Scientist: The target is the ribonuclease VapC from Pseudomonadota: MRYMLDTNICIYLIKNDPAHVAKKFAHLNYGDAVISVITLAELRFGAFISKYREQEEQAILGLLEDIPVLSFDETITFSYAKLRAAIPDRRKDALDRLIAAHAVAADCILVTNNEADFKDYPNLTWENWVSGC

The starting design is a nanobody, numbered sequentially along its chain rather than by an antibody scheme: QVKLEESGGGLVQAGGSLRLSCAASGRTYSIYATGWFRQTPGKERELVAAIKSIGGRTHYADSVKGRFTISRDNAKSTVYLQMNSLKPEDTAVYYCAARDQSSEYDYWGPGTQVTVSS

Co-folded model of the target and the binder:
């Protein structure tokens, strides 16, 4: 069983707030939690535009010591097509759709605090570590 | 750029408990891991416990598993070592150390003596 963390969950780990997210993460073995390269891109963009750029870049590197990054390769495109075809195109965030497809293709449980954005995707398993502890 | 200062050492009887503190100052955002090492005269320093700054994952030496607990308080930039069920062989100078991206612990405190009497 492997978890894929969304961008917000990674930020909560970096800030250690709420603390129970880090507590849940700390009980996992190396490799049990991963991120999509798409999530890494979002984290790097946030750091790039921040007035605390150096600090935020250091935090991302610290996160990556314990969390592998999965590449988004051509094999994931089959999951993407299925997910997009199944959901009317009223969803506003294409990056969420890519991350959901990645989680499905990689057989991961998506960890998110924004389950409303993900609940309708077929074959996607998700957990909320903020509310579900 | 990072300074570490230990406190909380002292004399304690076997079976007792002690809590060490390591306060960090300076560029604390660059610290990726903080560890406690101990050293007896004539021997090399040994890693006792370590904690990652992000995610809070911990590591313990086999000799202290189940007896010692490492934790951190982000608001105080402080790492703690709770030492329970102390044994005479735990007697040592305890050092707080920190590392950045490198695999080497490059920042060291001056150490605090822990003495466990039988």
């Amino acid at each position: 069983m492997r978890y894929m963390l969304d961008t917000n969950i990674c930020i909560y780990l970096i800030k250690n707030d709420p603390a129970h997210v880090a507590k849940k993460f700390a009980h996992l073995n190396y490799g049990d939690a991963v991120i999509s390269v798409i999530t890494l891109a979002e984290l790097r963009f946030g750091a790039f535009i921040s007035k605390y750029r150096e600090q935020e870049e250091q935090a991302i590197l610290g996160l990556l010591e314990d969390i592998p990054v999965l590449s988004f390769d051509e094999t994931i495109t089959f999951s993407y097509a299925k997910l997009r075809a199944a959901i009317p195109d009223r969803r506003k965030d294409a990056l969420d759709r890519l991350i959901a497809a990645h989680a499905v293709a990689a057989d991961c449980i998506l960890v998110t605090n924004n389950e409303a954005d993900f609940k309708d995707y077929p074959n996607l398993t998700w957990e909320n570590w903020v509310s579900g502890c | 750029q990072v300074k570490l200062e230990e406190s909380g050492g002292g004399l304690v009887q076997a079976g007792g408990s002690l809590r060490l503190s390591c306060a960090a100052s300076g560029r604390t955002y660059s610290i990726y891991a903080t560890g406690w090492f101990r050293q007896t005269p004539g021997k090399e320093r040994e890693l006792v416990a370590a904690i990652k700054s992000i995610g809070g994952r911990t590591h313990y030496a086999d000799s202290v598993k189940g007896r010692f607990t490492i934790s951190r308080d982000n608001a105080k930039s402080t790492v703690y070592l709770q030492m329970n069920s102390l044994k005479p062989e735990d007697t040592a100078v305890y050092y707080c150390a920190a590392r950045d991206q490198s695999s080497e612990y490059d920042y060291w405190g001056p150490g605090t003596q822990v003495t466990v009497s039988s």

How does it sit?

Colleague: All three binder loops meet a mostly helical surface. In CDR1, R27 forms a salt bridge with target E54, Y29 rests on target Q55 and Q58, and Y32 lies along target Q58, L61, G62 and E65. In CDR2, I54 covers a nonpolar patch, K52 pairs with target E65 and D66, and R57 reaches target F25, L28 and D66. From CDR3, R99 also pairs with target E65. Every structure and effect here comes from a model's prediction of the interface, with nothing measured in a lab.

Scientist: Call the best design at any point the parent sequence. What does the edit K52->G do?

Colleague: The mutant is predicted to bind far more weakly, and the model cannot place it reliably. Binder K52 sets a positive charge against target E65 and D66. Glycine has no side chain, so losing both salt bridges is a likely cause.

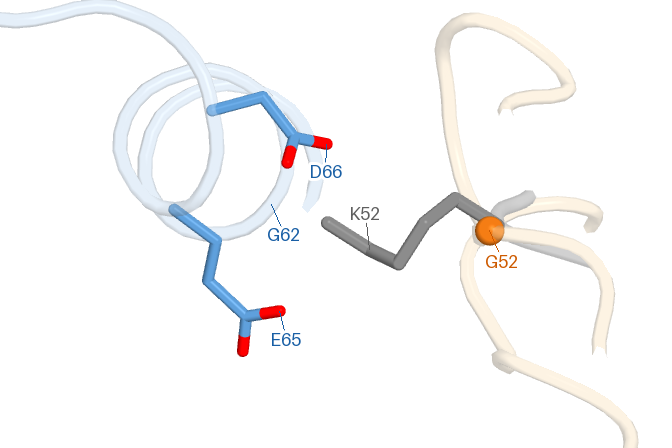
K52->G overlaid on the parent's pose near target G62, E65 and D66, with the old side chain gray, the new residue orange and target residues blue. Dashes in these pictures mark polar contacts in a single prediction; the text follows the consensus of the predictions, so the two can differ.

Scientist: And I54->Y, also in CDR2?

Colleague: Predicted binding is stronger, and this becomes the parent sequence. Tyrosine covers the same patch as isoleucine: target I14, A59, G62 and L63. Two hydrogen bonds appear elsewhere, from binder Y29 to target E54 and between the backbones of binder G55 and target L13. The ring may seat the loops more favorably.

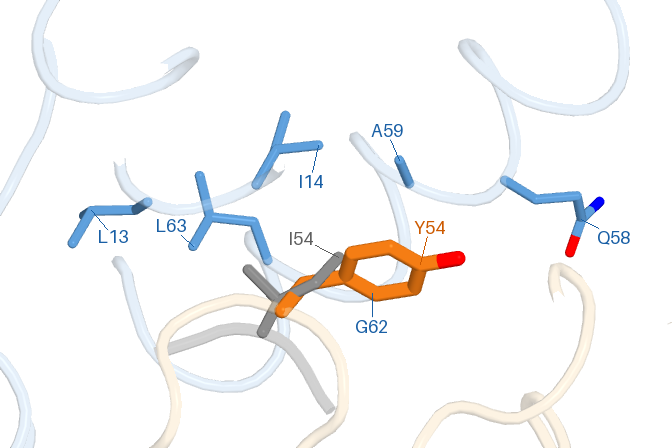
I54->Y with target L13, I14, Q58, A59, G62 and L63.

Scientist: What about R99->G in CDR3?

Colleague: It scores far below the parent sequence, with no dependable binding geometry. Binder R99 makes a salt bridge with target E65, which glycine cannot supply. Glycine may also loosen the loop.

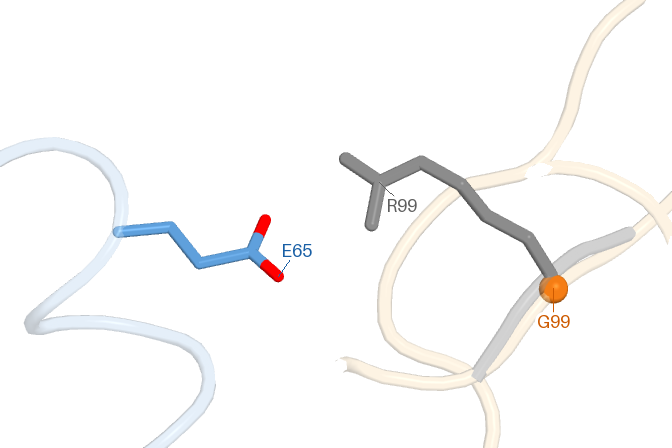
R99->G overlaid on the parent's pose beside target E65.

Scientist: How does Y54->M fare?

Colleague: Predicted affinity is much lower, and the mutant's placement is uncertain. Methionine is nonpolar, which should suit target I14, A59 and L63, but it is a flexible chain replacing a rigid ring. Shape may matter here as much as greasiness.

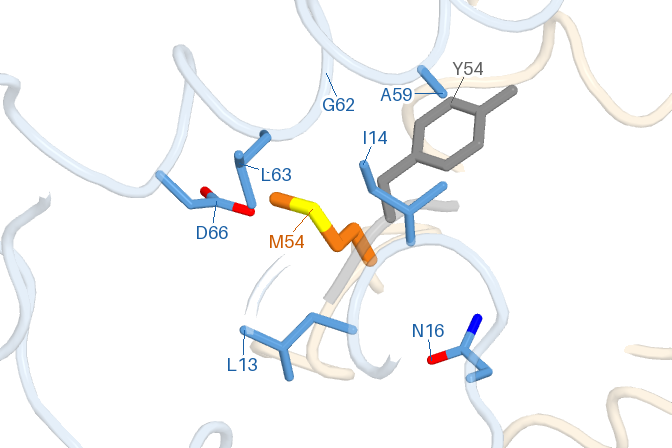
Y54->M with target L13, I14, N16, A59, G62, L63 and D66.

Scientist: Suppose the edit is R99->K.

Colleague: That mutant is predicted to bind much worse, without a trustworthy pose. Lysine keeps the positive charge, so charge alone seems insufficient. Arginine reaches farther and ends in a flat group that can donate several hydrogen bonds, which its pairing with target E65 may require.

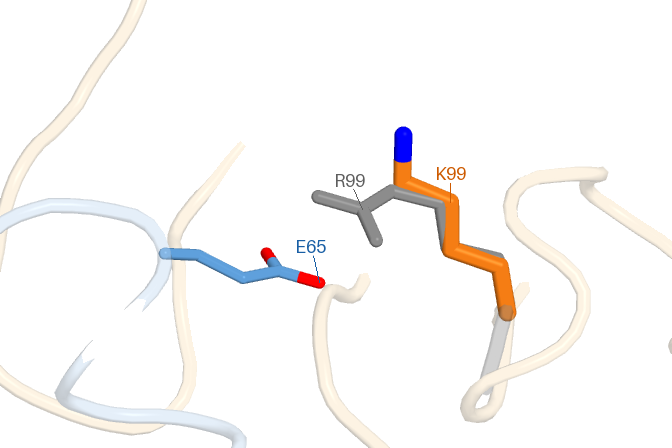
R99->K overlaid on the parent's pose beside target E65.

Scientist: What happens with Y54->V?

Colleague: It scores below the parent sequence. Valine still touches target I14, A59 and L63 but loses G62, and binder G55 loses its backbone hydrogen bond to target L13. Binder K52 gains a hydrogen bond to the backbone of target G62 and packing against E65, apparently too little to compensate. Valine is probably too small to cover the patch.

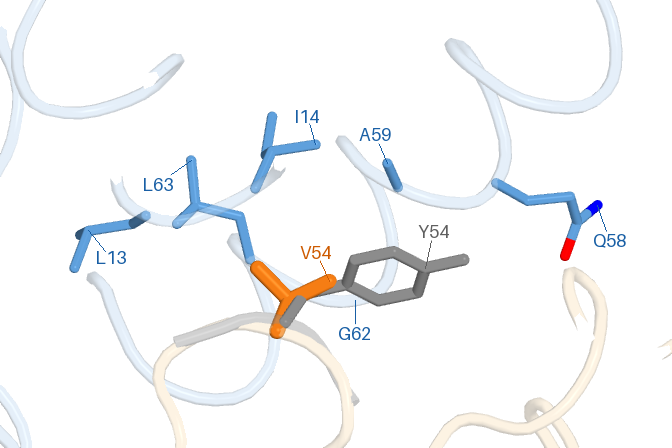
Y54->V with target L13, I14, Q58, A59, G62 and L63.

Scientist: And Y32->S in CDR1?

Colleague: Predicted binding is weaker. Binder Y32 hydrogen-bonds to target Q58, including its backbone, and lies against L61, G62 and E65. Serine trades all that for a hydrogen bond to target E65, while binder Q101 picks one up with target Q58. These polar links seem a poor substitute for a ring lying along the helix.

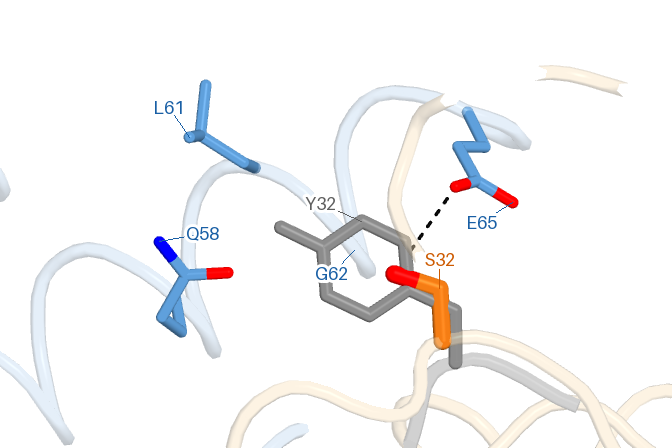
Y32->S with target Q58, L61, G62 and E65.

Scientist: What does R99->E give?

Colleague: Far lower predicted affinity, and the model settles on no convincing arrangement. The edit puts a negative charge where arginine pairs with target E65, so repulsion is plausible. Since glycine and lysine also fare badly, losing arginine may be explanation enough.

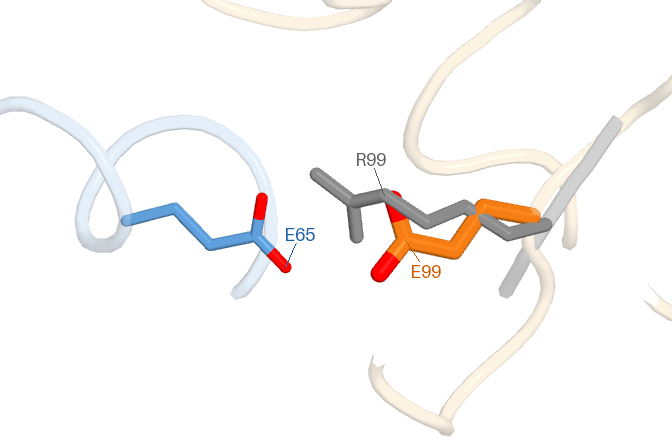
R99->E overlaid on the parent's pose beside target E65.

Scientist: How about Y54->L?

Colleague: The mutant is predicted to bind far more weakly, and its pose is unreliable. Leucine lacks the broad face that tyrosine lays on the nonpolar patch. Size cannot be the whole reason, because both isoleucine and the smaller valine hold a pose. Their branching next to the backbone might help them fit.

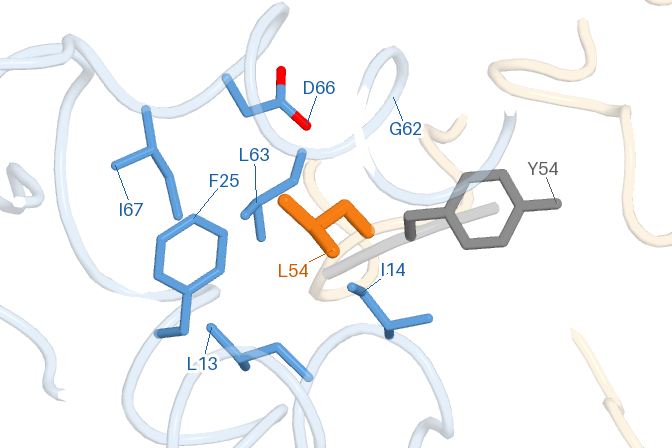
Y54->L with target L13, I14, F25, G62, L63, D66 and I67.

Scientist: What about Q101->E in CDR3?

Colleague: Predicted binding is essentially unchanged, and the parent sequence stays. Binder Q101 only grazes target L61 and E65, and glutamate just brushes E65. The position probably lies too far out on the rim for the added charge to matter much.

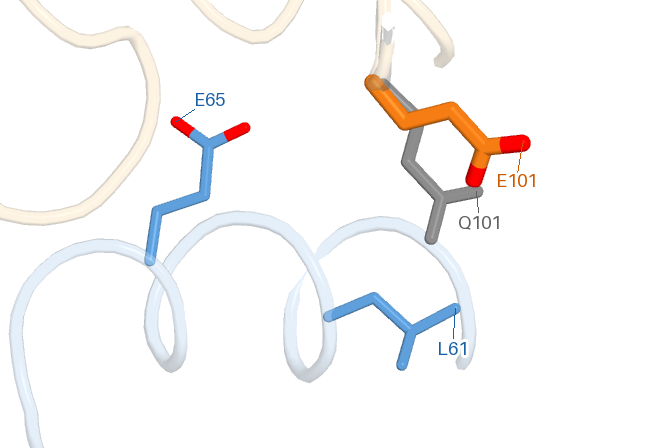
Q101->E with target L61 and E65.

Scientist: And Y54->F?

Colleague: It scores far below the parent sequence and cannot be positioned with confidence. Phenylalanine keeps the ring and lacks only the hydroxyl, which points to a role for that group. Yet binder Y54 shows only packing against the target, with no hydrogen bond of its own, so the contacts don't explain the drop.

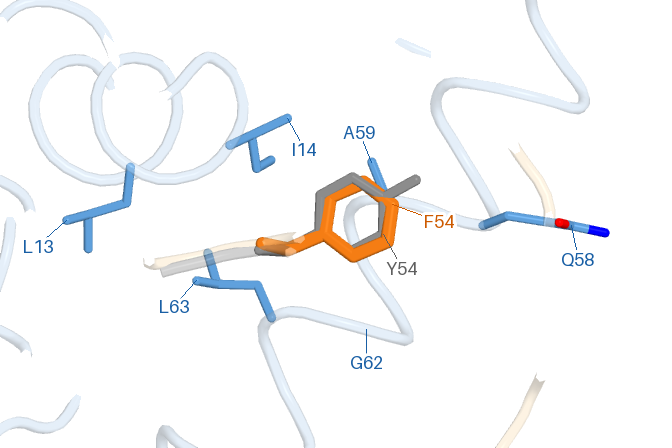
Y54->F with target L13, I14, Q58, A59, G62 and L63.

Scientist: What follows from K52->N?

Colleague: Predicted affinity falls steeply, and the binding geometry is left in doubt. Asparagine can form hydrogen bonds, but it is shorter than lysine and neutral, so it cannot make the salt bridges to target E65 and D66. As with glycine, the missing charge is a likely cause.

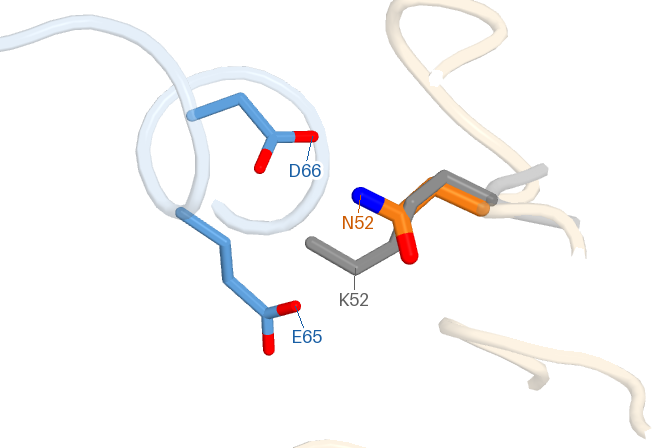
K52->N overlaid on the parent's pose near target E65 and D66.

Scientist: How does S30->I in CDR1 do?

Colleague: It is predicted to bind more tightly and becomes the parent sequence, which now carries S30->I/I54->Y. The contacts don't account for the gain. Serine and isoleucine both merely skim target Q58, and binder Y32 even loses its hydrogen bond to that residue's backbone. An effect on the loop's shape is possible, but that is a guess.

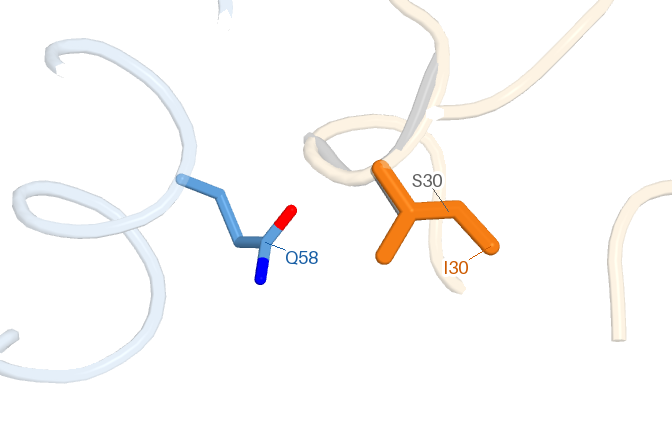
S30->I beside target Q58.

Scientist: What about K52->F?

Colleague: The mutant is predicted to bind much worse, with no credible placement. Phenylalanine offers bulk but no charge to target E65 and D66. Small, polar and aromatic replacements all lose lysine's salt bridges, which suggests that this acidic pair needs a positive partner here.

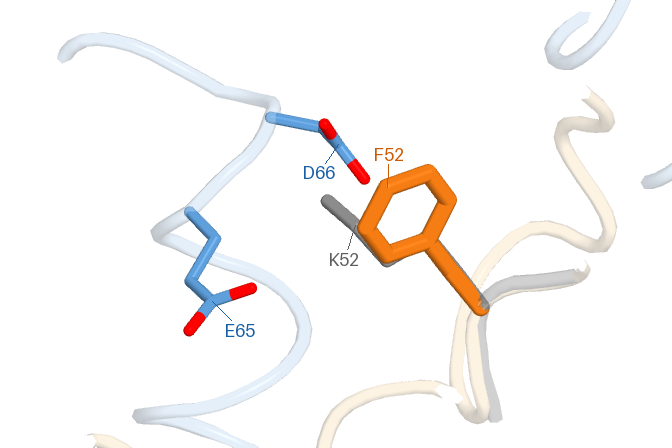
K52->F overlaid on the parent's pose near target E65 and D66.

Scientist: And Y29->R in CDR1?

Colleague: Predicted binding is far weaker, and the model is unsure how the mutant sits. Binder Y29 hydrogen-bonds to target E54 and rests against E54, Q55 and Q58. Arginine could in principle pair with the glutamate, but binder R27 already does. The ring's packing may be worth more than a second positive charge.

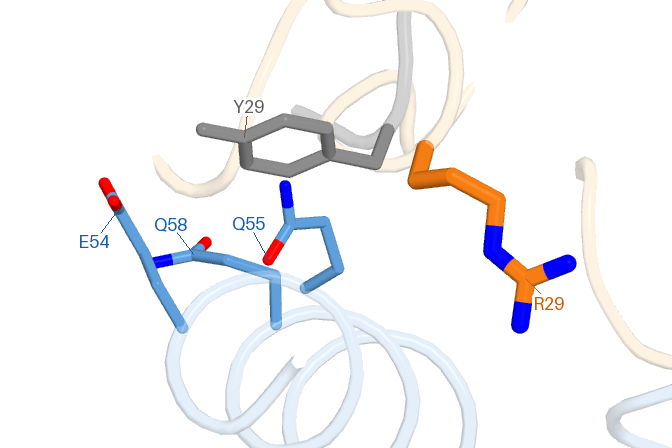
Y29->R with target E54, Q55 and Q58.

Scientist: What does Y32->S do now that the parent sequence has I30?

Colleague: It scores far below the parent sequence, a larger drop than before. Serine again hydrogen-bonds to target E65 while giving up the bond to Q58 and the ring's packing on L61, G62 and E65. Binder Q101 now leans on target L61, apparently without making up the loss. The contacts leave the larger penalty unexplained, but an edit's cost can depend on the surrounding sequence.

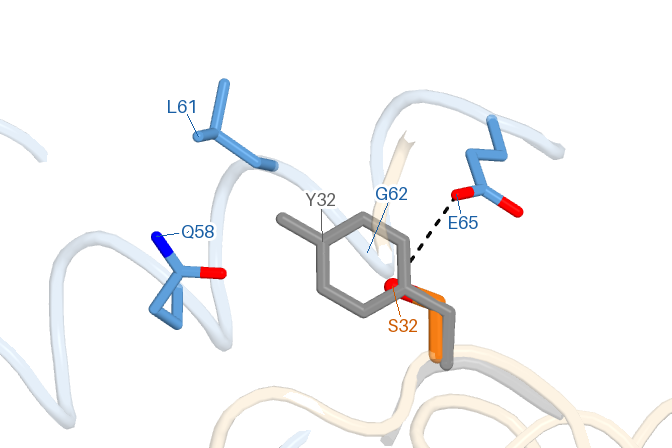
Y32->S in the I30 background, with target Q58, L61, G62 and E65.

Scientist: And Y32->W?

Colleague: Predicted affinity is higher, so this becomes the parent sequence. Tryptophan keeps a hydrogen bond to target Q58 and lies on L61, G62 and E65, where its larger ring system may cover the helix more fully. Elsewhere, binder K52 gains a hydrogen bond to the backbone of target G62, while binder R57 loses its salt bridge with target D66.

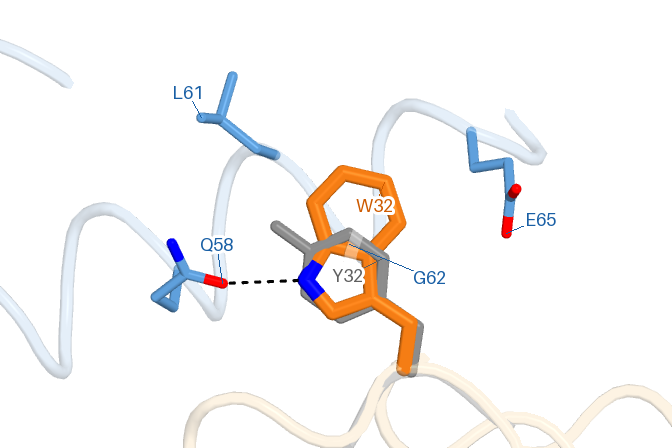
Y32->W with target Q58, L61, G62 and E65.

Scientist: Where does that leave the design?

Colleague: The best design carries S30->I/Y32->W/I54->Y. It is predicted to bind far better than the starting design, and the model is confident of its interface. Its sequence is: QVKLEESGGGLVQAGGSLRLSCAASGRTYIIWATGWFRQTPGKERELVAAIKSYGGRTHYADSVKGRFTISRDNAKSTVYLQMNSLKPEDTAVYYCAARDQSSEYDYWGPGTQVTVSS

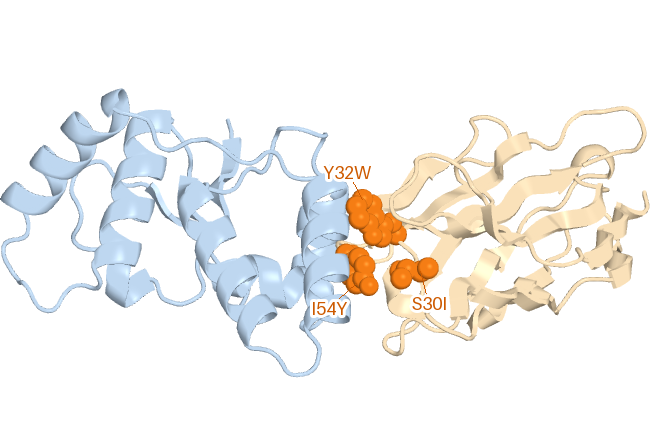
The whole final complex, with the target pale blue, the binder pale orange and the side chains that differ from the start as orange spheres.

Scientist: So what does this target want from a binder?

Colleague: The predictions favor positive charges at the acidic residues and aromatic rings along the helix from target E54 to D66. For target E65 and D66, they favor lysine at binder position 52, with arginine at 99 also meeting E65. Neutral replacements do badly at both positions, as do glutamate and even lysine at 99.

Among the rings, they favor tyrosine at binder 29 against target E54, Q55 and Q58, and tryptophan at 32 across target Q58, L61, G62 and E65. Arginine at 29 and serine at 32 are best avoided. At binder 54, tyrosine leads on the patch of target I14, A59, G62 and L63. Isoleucine and valine trail it, while methionine, leucine and phenylalanine fare far worse, so being nonpolar or aromatic is not enough.

Binder R27 pairs with target E54, the backbone of G55 bonds to target L13, and R57 meets target F25, A26, L28 and D66, though no mutant tests these positions. At the rim, the predictions accept glutamine or glutamate at binder 101 and prefer isoleucine to serine at 30.